The binder covered a patch of insulin receptor substrate 1 where an arginine-bearing strand and its neighboring loops lie beside a helix with exposed hydrophobic side chains. The starting minibinder, 71 residues long, met this surface with its first and third helices. All structures and binding changes here were computed, and none was checked by experiment.

Target sequence: KEVWQVILKPKGLGQTKNLIGIYRLCLTSKTISFVKLNSEAAAVVLQLMNIRRCGHSENFFFIEVGRSAVTGPGEFWMQVDDSVVAQNMHETILEAMRAMSDAFR

Starting binder: SEAERRFIFIEERMALMAEQIKNPKLKKEFREIVEKMLKEFLKKPDPFSEEALDKLDDSLEKTYEEFKAED

In silico complex, binder last:
């Protein structure tokens, strides 16, 4: 399980769903949750199977979700501390997807 | 490459979606359909373009929704 502090940007779903500012991105074996700073409840919970892709560029990271996501389809864009963190987030999420699919084989 | 990485995501999603289908007959049918879908997709002239991958994602998700509605 992993947790990262991220800054959700006013782009894509961040803007349309008013999910902007400082959040914790919480990765479990099945979900990604965005929990607003100073909140105990997740503002949104995404199933890993609803993630179409993710990617990074410098210290930015994005997650694209599909039509079955609770938010509907779109992208979350977020700023992280540096490019190493963004790369680690990308690899960790991909590994979680693979581990979950491997467990069902 | 980024396109290859995205395709890996699509393959992993197919496996995860199949596991969400509880009826064993429907689960098997879903796997057969999405496997055929992938084979036909890879025959396209430019299968790893953003547009092609977007359409594959859409087709996969529509198929999944149909199977879940029957499950």
């Amino acid at each position: 399980k992993e947790v990262w502090q991220v800054i959700l940007k006013p782009k894509g779903l961040g803007q349309t769903k008013n999910l902007i500012g400082i959040y914790r991105l919480c990765l479990t074996s099945k979900t990604i949750s965005f929990v607003k700073l100073n909140s105990e409840a997740a503002a949104v919970v995404l199933q890993l199977m609803n993630i179409r892709r993710c990617g990074h560029s410098e210290n930015f990271f994005f997650i694209e979700v599909g039509r079955s996501a609770v938010t509907g389809p779109g992208e979350f864009w977020m700023q992280v501390d540096d490019s190493v963190v963004a790369q680690n987030m990308h690899e960790t999420i991909l590994e979680a997807m693979r581990a979950m699919s491997d467990a069902f084989r | 490459s980024e396109a290859e990485r995205r395709f890996i995501f699509i393959e992993e999603r197919m496996a995860l979606m199949a596991e969400q289908i509880k009826n064993p007959k429907l689960k098997k049918e879903f796997r057969e359909i999405v496997e055929k879908m992938l084979k036909e997709f890879l025959k396209k002239p430019d299968p790893f373009s953003e547009e092609a991958l977007d359409k594959l994602d859409d087709s996969l998700e529509k198929t999944y929704e149909e199977f879940k509605a029957e499950d």

Each round mutated the template, the best binder so far, and was judged against it.

## Round 1

Following Ala15Met/Glu61Asp, the binder was predicted to bind less tightly. Met15 reached the target's Arg105. The shorter Asp61 kept the salt bridge to the target's Arg52 but lost Glu61's contact with Gly66 and its hydrogen bond to the Arg67 backbone, suggesting that reach mattered here. The template was unchanged.

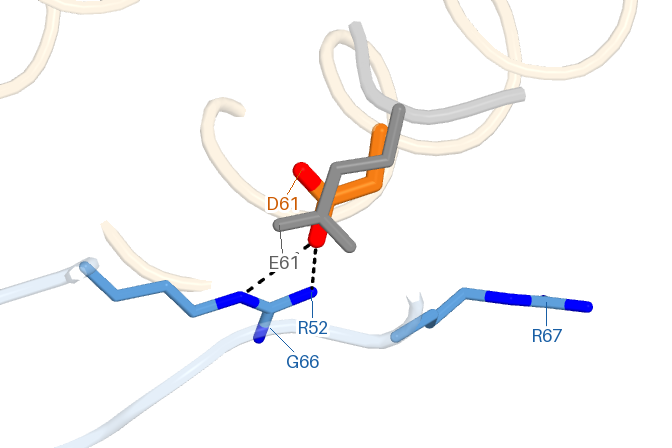
Glu61Asp near Arg52, Gly66 and Arg67, with the old side chain gray, the new one orange and target residues blue. These views use one predicted model apiece and draw its polar contacts as dashes; the description keeps to bonds found in a majority of the models.

## Round 2

Carrying Glu2Phe/Glu61Trp, the binder was expected to attach far less firmly and was dropped. It could not be placed reliably on the target. Glu2 had been peripheral, so the likelier cause was trading Glu61's acid for a bulky ring unable to form a salt bridge with the target's Arg52.

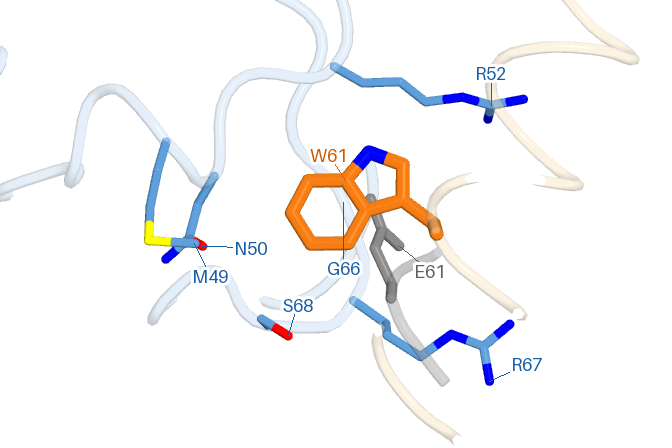
Glu61Trp beside the target's Arg52, Gly66 and Arg67.

## Round 3

With Glu12Asp/Met17Phe, predicted engagement was enhanced. Asp12 kept the hydrogen bond to the target's Ser101 and added a salt bridge to Arg98. Phe17 rested against the target's Met49, which Met17 had only grazed, a natural pairing of ring and greasy side chain. Either could have helped, and both entered the template.

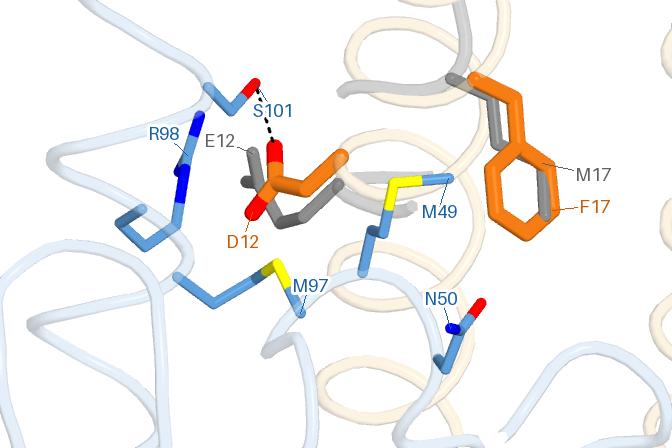
Glu12Asp and Met17Phe with the target's Met49, Arg98 and Ser101.

## Round 4

The modelled grip of the Asp57Lys/Glu65Met variant loosened sharply, and no dependable complex emerged. Lys57 put a positive charge where Asp57 had touched the target's Arg52, while Met65 gave up a salt bridge to Arg67. Both plausibly clashed with this basic patch's preferences. The template stayed.

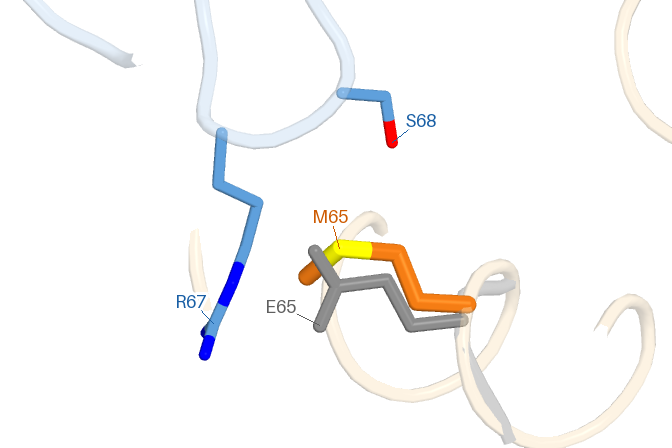
Glu65Met, overlaid on the earlier pose, near the target's Arg67 and Ser68.

## Round 5

After Phe17Met/Glu50Ser, the binder was predicted to bind about as tightly as the template, which was retained. Met17 still lay against the target's Met49, while Ser50 lost the salt bridge to Arg53. Neither the ring nor that bridge seemed essential, although opposing effects could have cancelled.

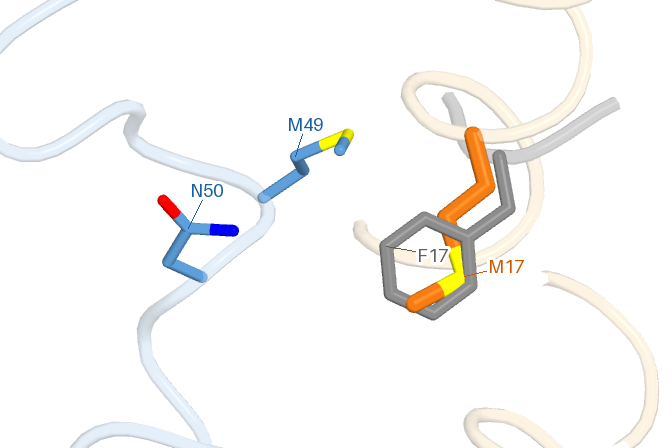
Phe17Met beside the target's Met49 and Asn50.

## Round 6

Bearing Arg13Ser/Phe17Ile, the binder was expected to hold far less firmly, and its position became uncertain. Arg13 had hydrogen-bonded to the target's backbone at Met49 and Ile51 while touching Ile51, Arg52 and Met97. Serine was probably too short for that job, though Ile17 may have contributed. Neither was kept.

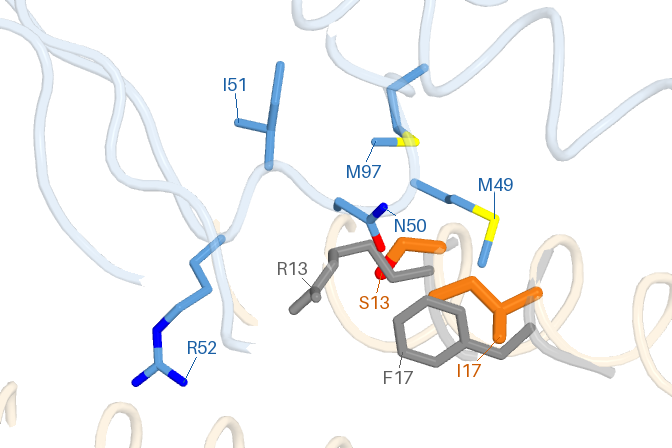
Arg13Ser and Phe17Ile, overlaid on the earlier pose, near the target's Met49, Ile51 and Arg52.

## Round 7

Phe9Leu/Arg13Lys impaired computed engagement and was discarded. Phe9 had spanned the target's strand and helix, from Ile51 and Arg53 to Leu94 and Met97, whereas Leu9 touched only Met97. Lys13 retained the hydrogen bond to the target's Ile51 backbone but not the one to Met49, suggesting that positive charge alone could not replace arginine's branched tip.

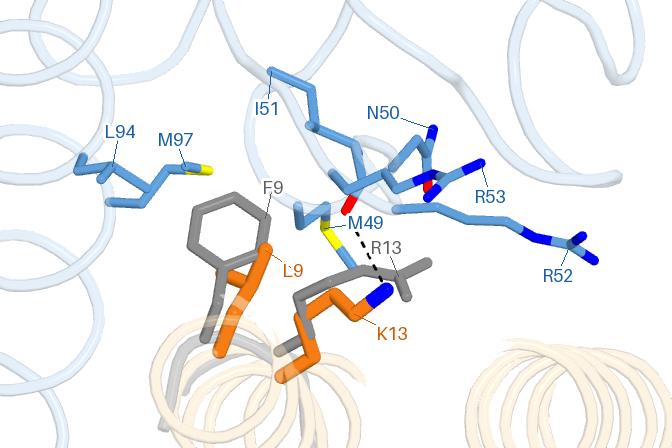
Phe9Leu and Arg13Lys among the target's Met49, Ile51, Leu94 and Met97.

## Round 8

The predicted grip of Asp12Phe/Phe17Glu was far looser, with no trustworthy placement. Phe12 could not reproduce Asp12's polar bonds to the target's Arg98 and Ser101, and Glu17 brought a charge to hydrophobic Met49. Either mismatch might have been enough. The template stood.

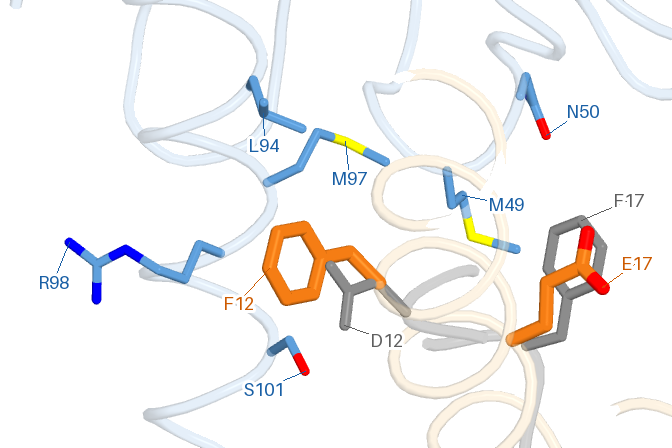
Asp12Phe and Phe17Glu with the target's Met49, Arg98 and Ser101.

## Round 9

Following Arg13Leu/Phe17Ile, predicted binding was much weaker, and the variant was set aside without a credible pose. Leucine offered bulk but no side-chain hydrogen bonds for the target's Met49 and Ile51 backbone. Because Ile17 was also present in round 6, the blame could not be pinned on position 13 alone.

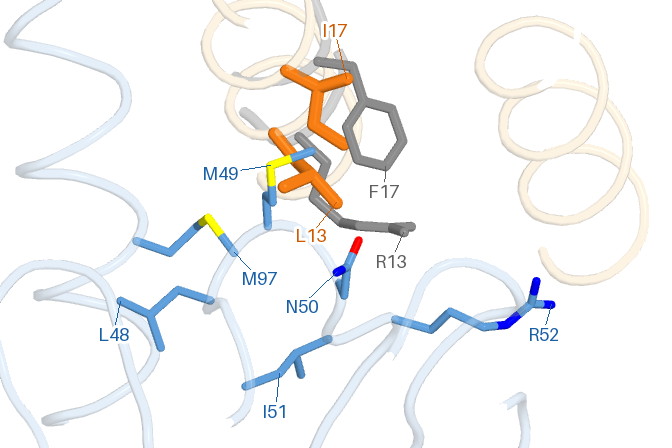
Arg13Leu and Phe17Ile, overlaid on the earlier pose, near the target's Met49, Ile51 and Met97.

## Round 10

Carrying Phe9Gln/Asp58Tyr, the binder was expected to attach far less firmly, and its placement was again unresolved. Gln9 brought a polar amide to the greasy area around the target's Ile51, Leu94 and Met97, while Tyr58 removed a salt bridge to Arg52. Both were plausible costs, and neither went forward.

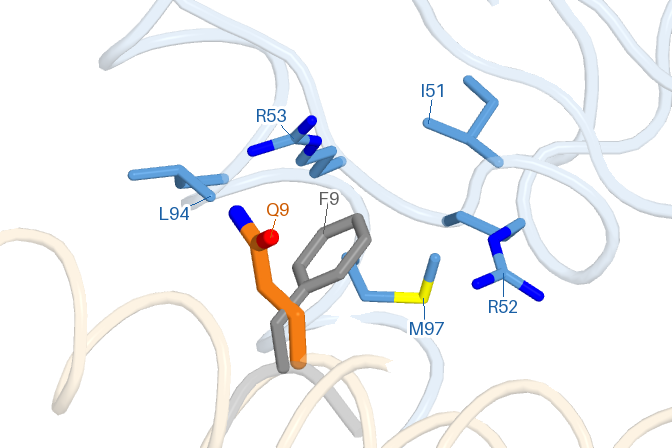
Phe9Gln, overlaid on the earlier pose, facing the target's Ile51, Leu94 and Met97.

## Round 11

Once the binder took on Glu19Gly/Asp57Asn, its modelled engagement improved. Asn57 hydrogen-bonded to the backbone of the target's Arg52, something an amide can do as either donor or acceptor. Gly19 largely gave up contact with the target's Phe104, while the binder's Glu11 and Ala15 picked up Arg105. The pair joined the template, their separate contributions unknown.

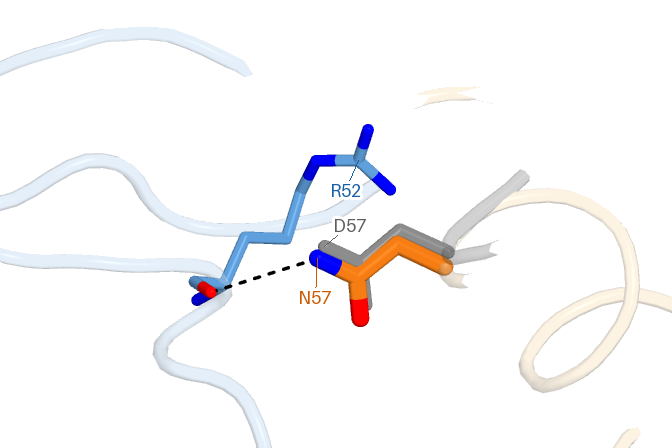
Asp57Asn beside the target's Arg52.

## Round 12

The computed grip of Gly19Tyr/Gln20Phe loosened greatly, leaving no reliable pose. Gly19 had sat near the target's Phe104, and Gln20 against Met49. Adjacent aromatic rings may have crowded this end of the interface, but that remained conjecture. The template was kept.

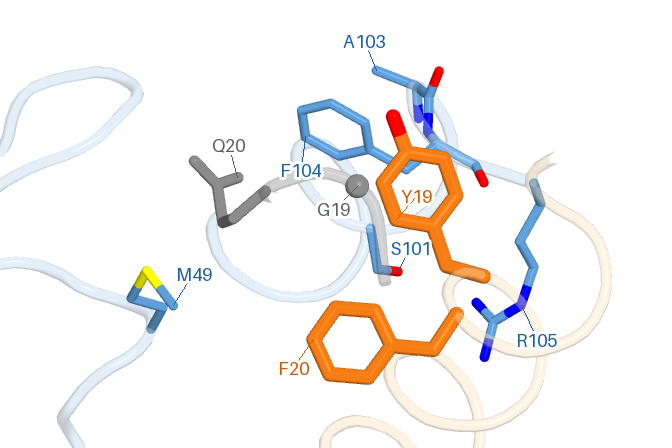
Gly19Tyr and Gln20Phe, overlaid on the earlier pose, near the target's Met49 and Phe104.

## Round 13

After Phe9Val/Leu16Ile, the binder was predicted to bind more tightly and became the template. Val9 only brushed the target residues Phe9 had covered. Ile16 kept the target's Met100, Ser101 and Phe104 but lost Met49 and Met97. The binder's Arg5 gained contact with His90 and Leu94 on the target, hinting that the helix had resettled, but the contacts did not really explain the gain.

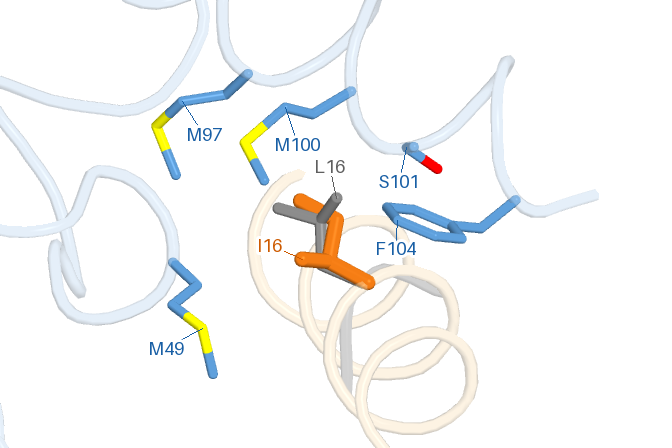
Leu16Ile with the target's Met100, Ser101 and Phe104.

## Round 14

With Phe17Tyr/Asn57Trp, the binder was expected to attach less firmly, so the template stayed. The new rings still touched the target's Met49 and Arg52, respectively. However, the binder's Arg5 lost His90 and Leu94 on the target, and Arg13 traded side-chain packing against Ile51 for Met49. The extra bulk may have shifted the binder.

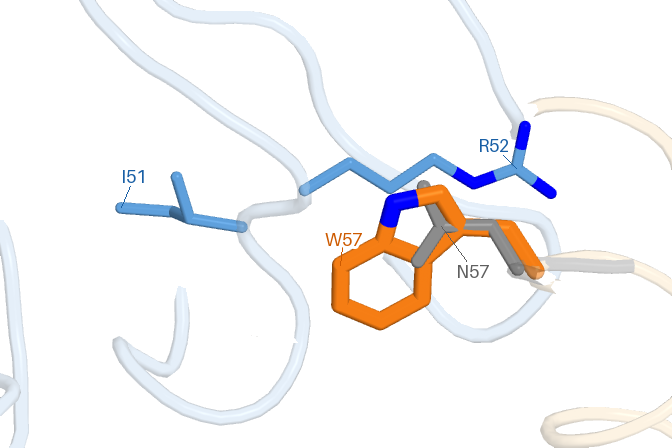
Asn57Trp near the target's Ile51 and Arg52.

## Round 15

Arg5Glu/Gly19Ile roughly preserved predicted engagement and was not adopted. Glu5 hydrogen-bonded to the target's His90 and still touched Leu94, while Ile19 leaned on Phe104. Those gains may have been offset as the binder's Glu11 and Ala15 let go of the target's Arg105.

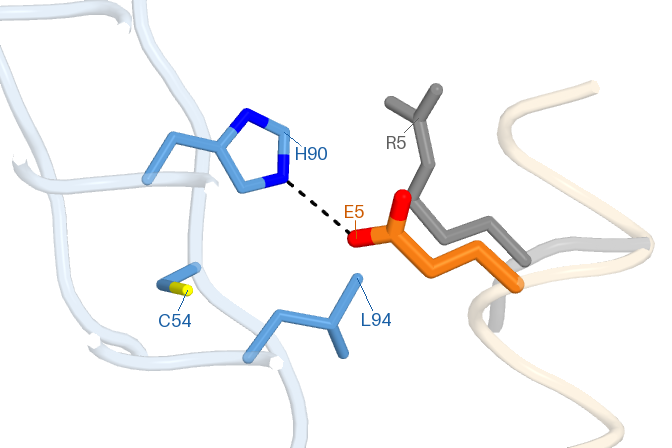
Arg5Glu beside the target's His90 and Leu94.

## Round 16

The modelled grip of Glu11Asp/Arg31Lys neither tightened nor loosened appreciably, leaving the template in place. Asp11 kept the backbone hydrogen bond with the target's Arg105 and added a salt bridge, perhaps too exposed to matter much. Lys31, in the second helix, lost Arg31's faint contact with the target's Phe104.

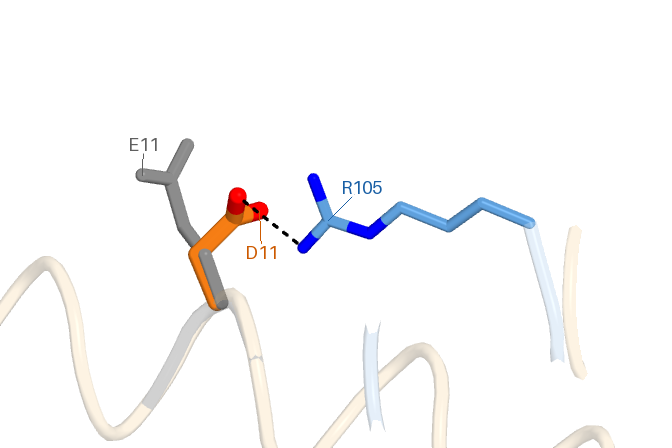
Glu11Asp beside the target's Arg105.

## What this target favors

The best design came from round 13. It carried Phe9Val/Glu12Asp/Leu16Ile/Met17Phe/Glu19Gly/Asp57Asn and was predicted to bind far better than the starting binder, with a confidently modelled interface.

Final binder: SEAERRFIVIEDRMAIFAGQIKNPKLKKEFREIVEKMLKEFLKKPDPFSEEALDKLNDSLEKTYEEFKAED

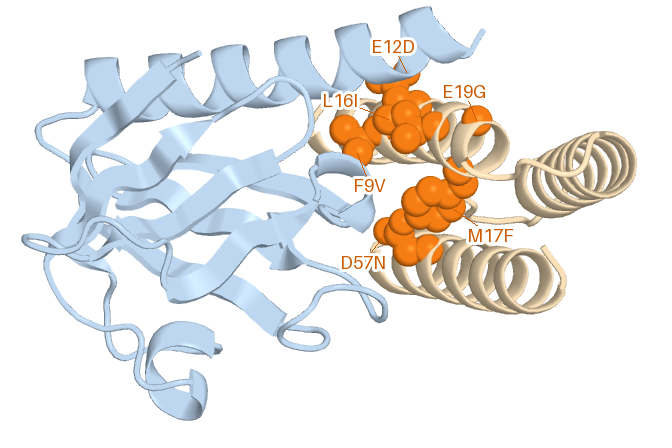
The final complex, with the target pale blue, the binder pale orange and mutated side chains as orange spheres.

Because mutations came in pairs, preferences at single positions remain inferences. On the binder's first helix, the predictions favor arginine at 13, bonding to the target's Met49 and Ile51 backbone, and a short acid at 12, facing Arg98, Ser101 and Arg105. Hydrophobic side chains suit the surrounding positions: isoleucine at 16 against the target's Met100 and Phe104, phenylalanine or methionine at 17 against Met49, and a nonpolar residue at 9, where valine sufficed alongside Ile16.

On the third helix, they favor acids at 58 and 61 facing the target's Arg52 and Arg67, with glutamate's reach at 61, plus asparagine at 57 and glutamate at 65. Binder positions 5, 11 and 50 appear more forgiving. The predictions argue against replacing Arg13, putting charge at 17, placing aromatics at 12 or at both 19 and 20, and presenting positive charge or bulky rings from the third helix to the target's arginines.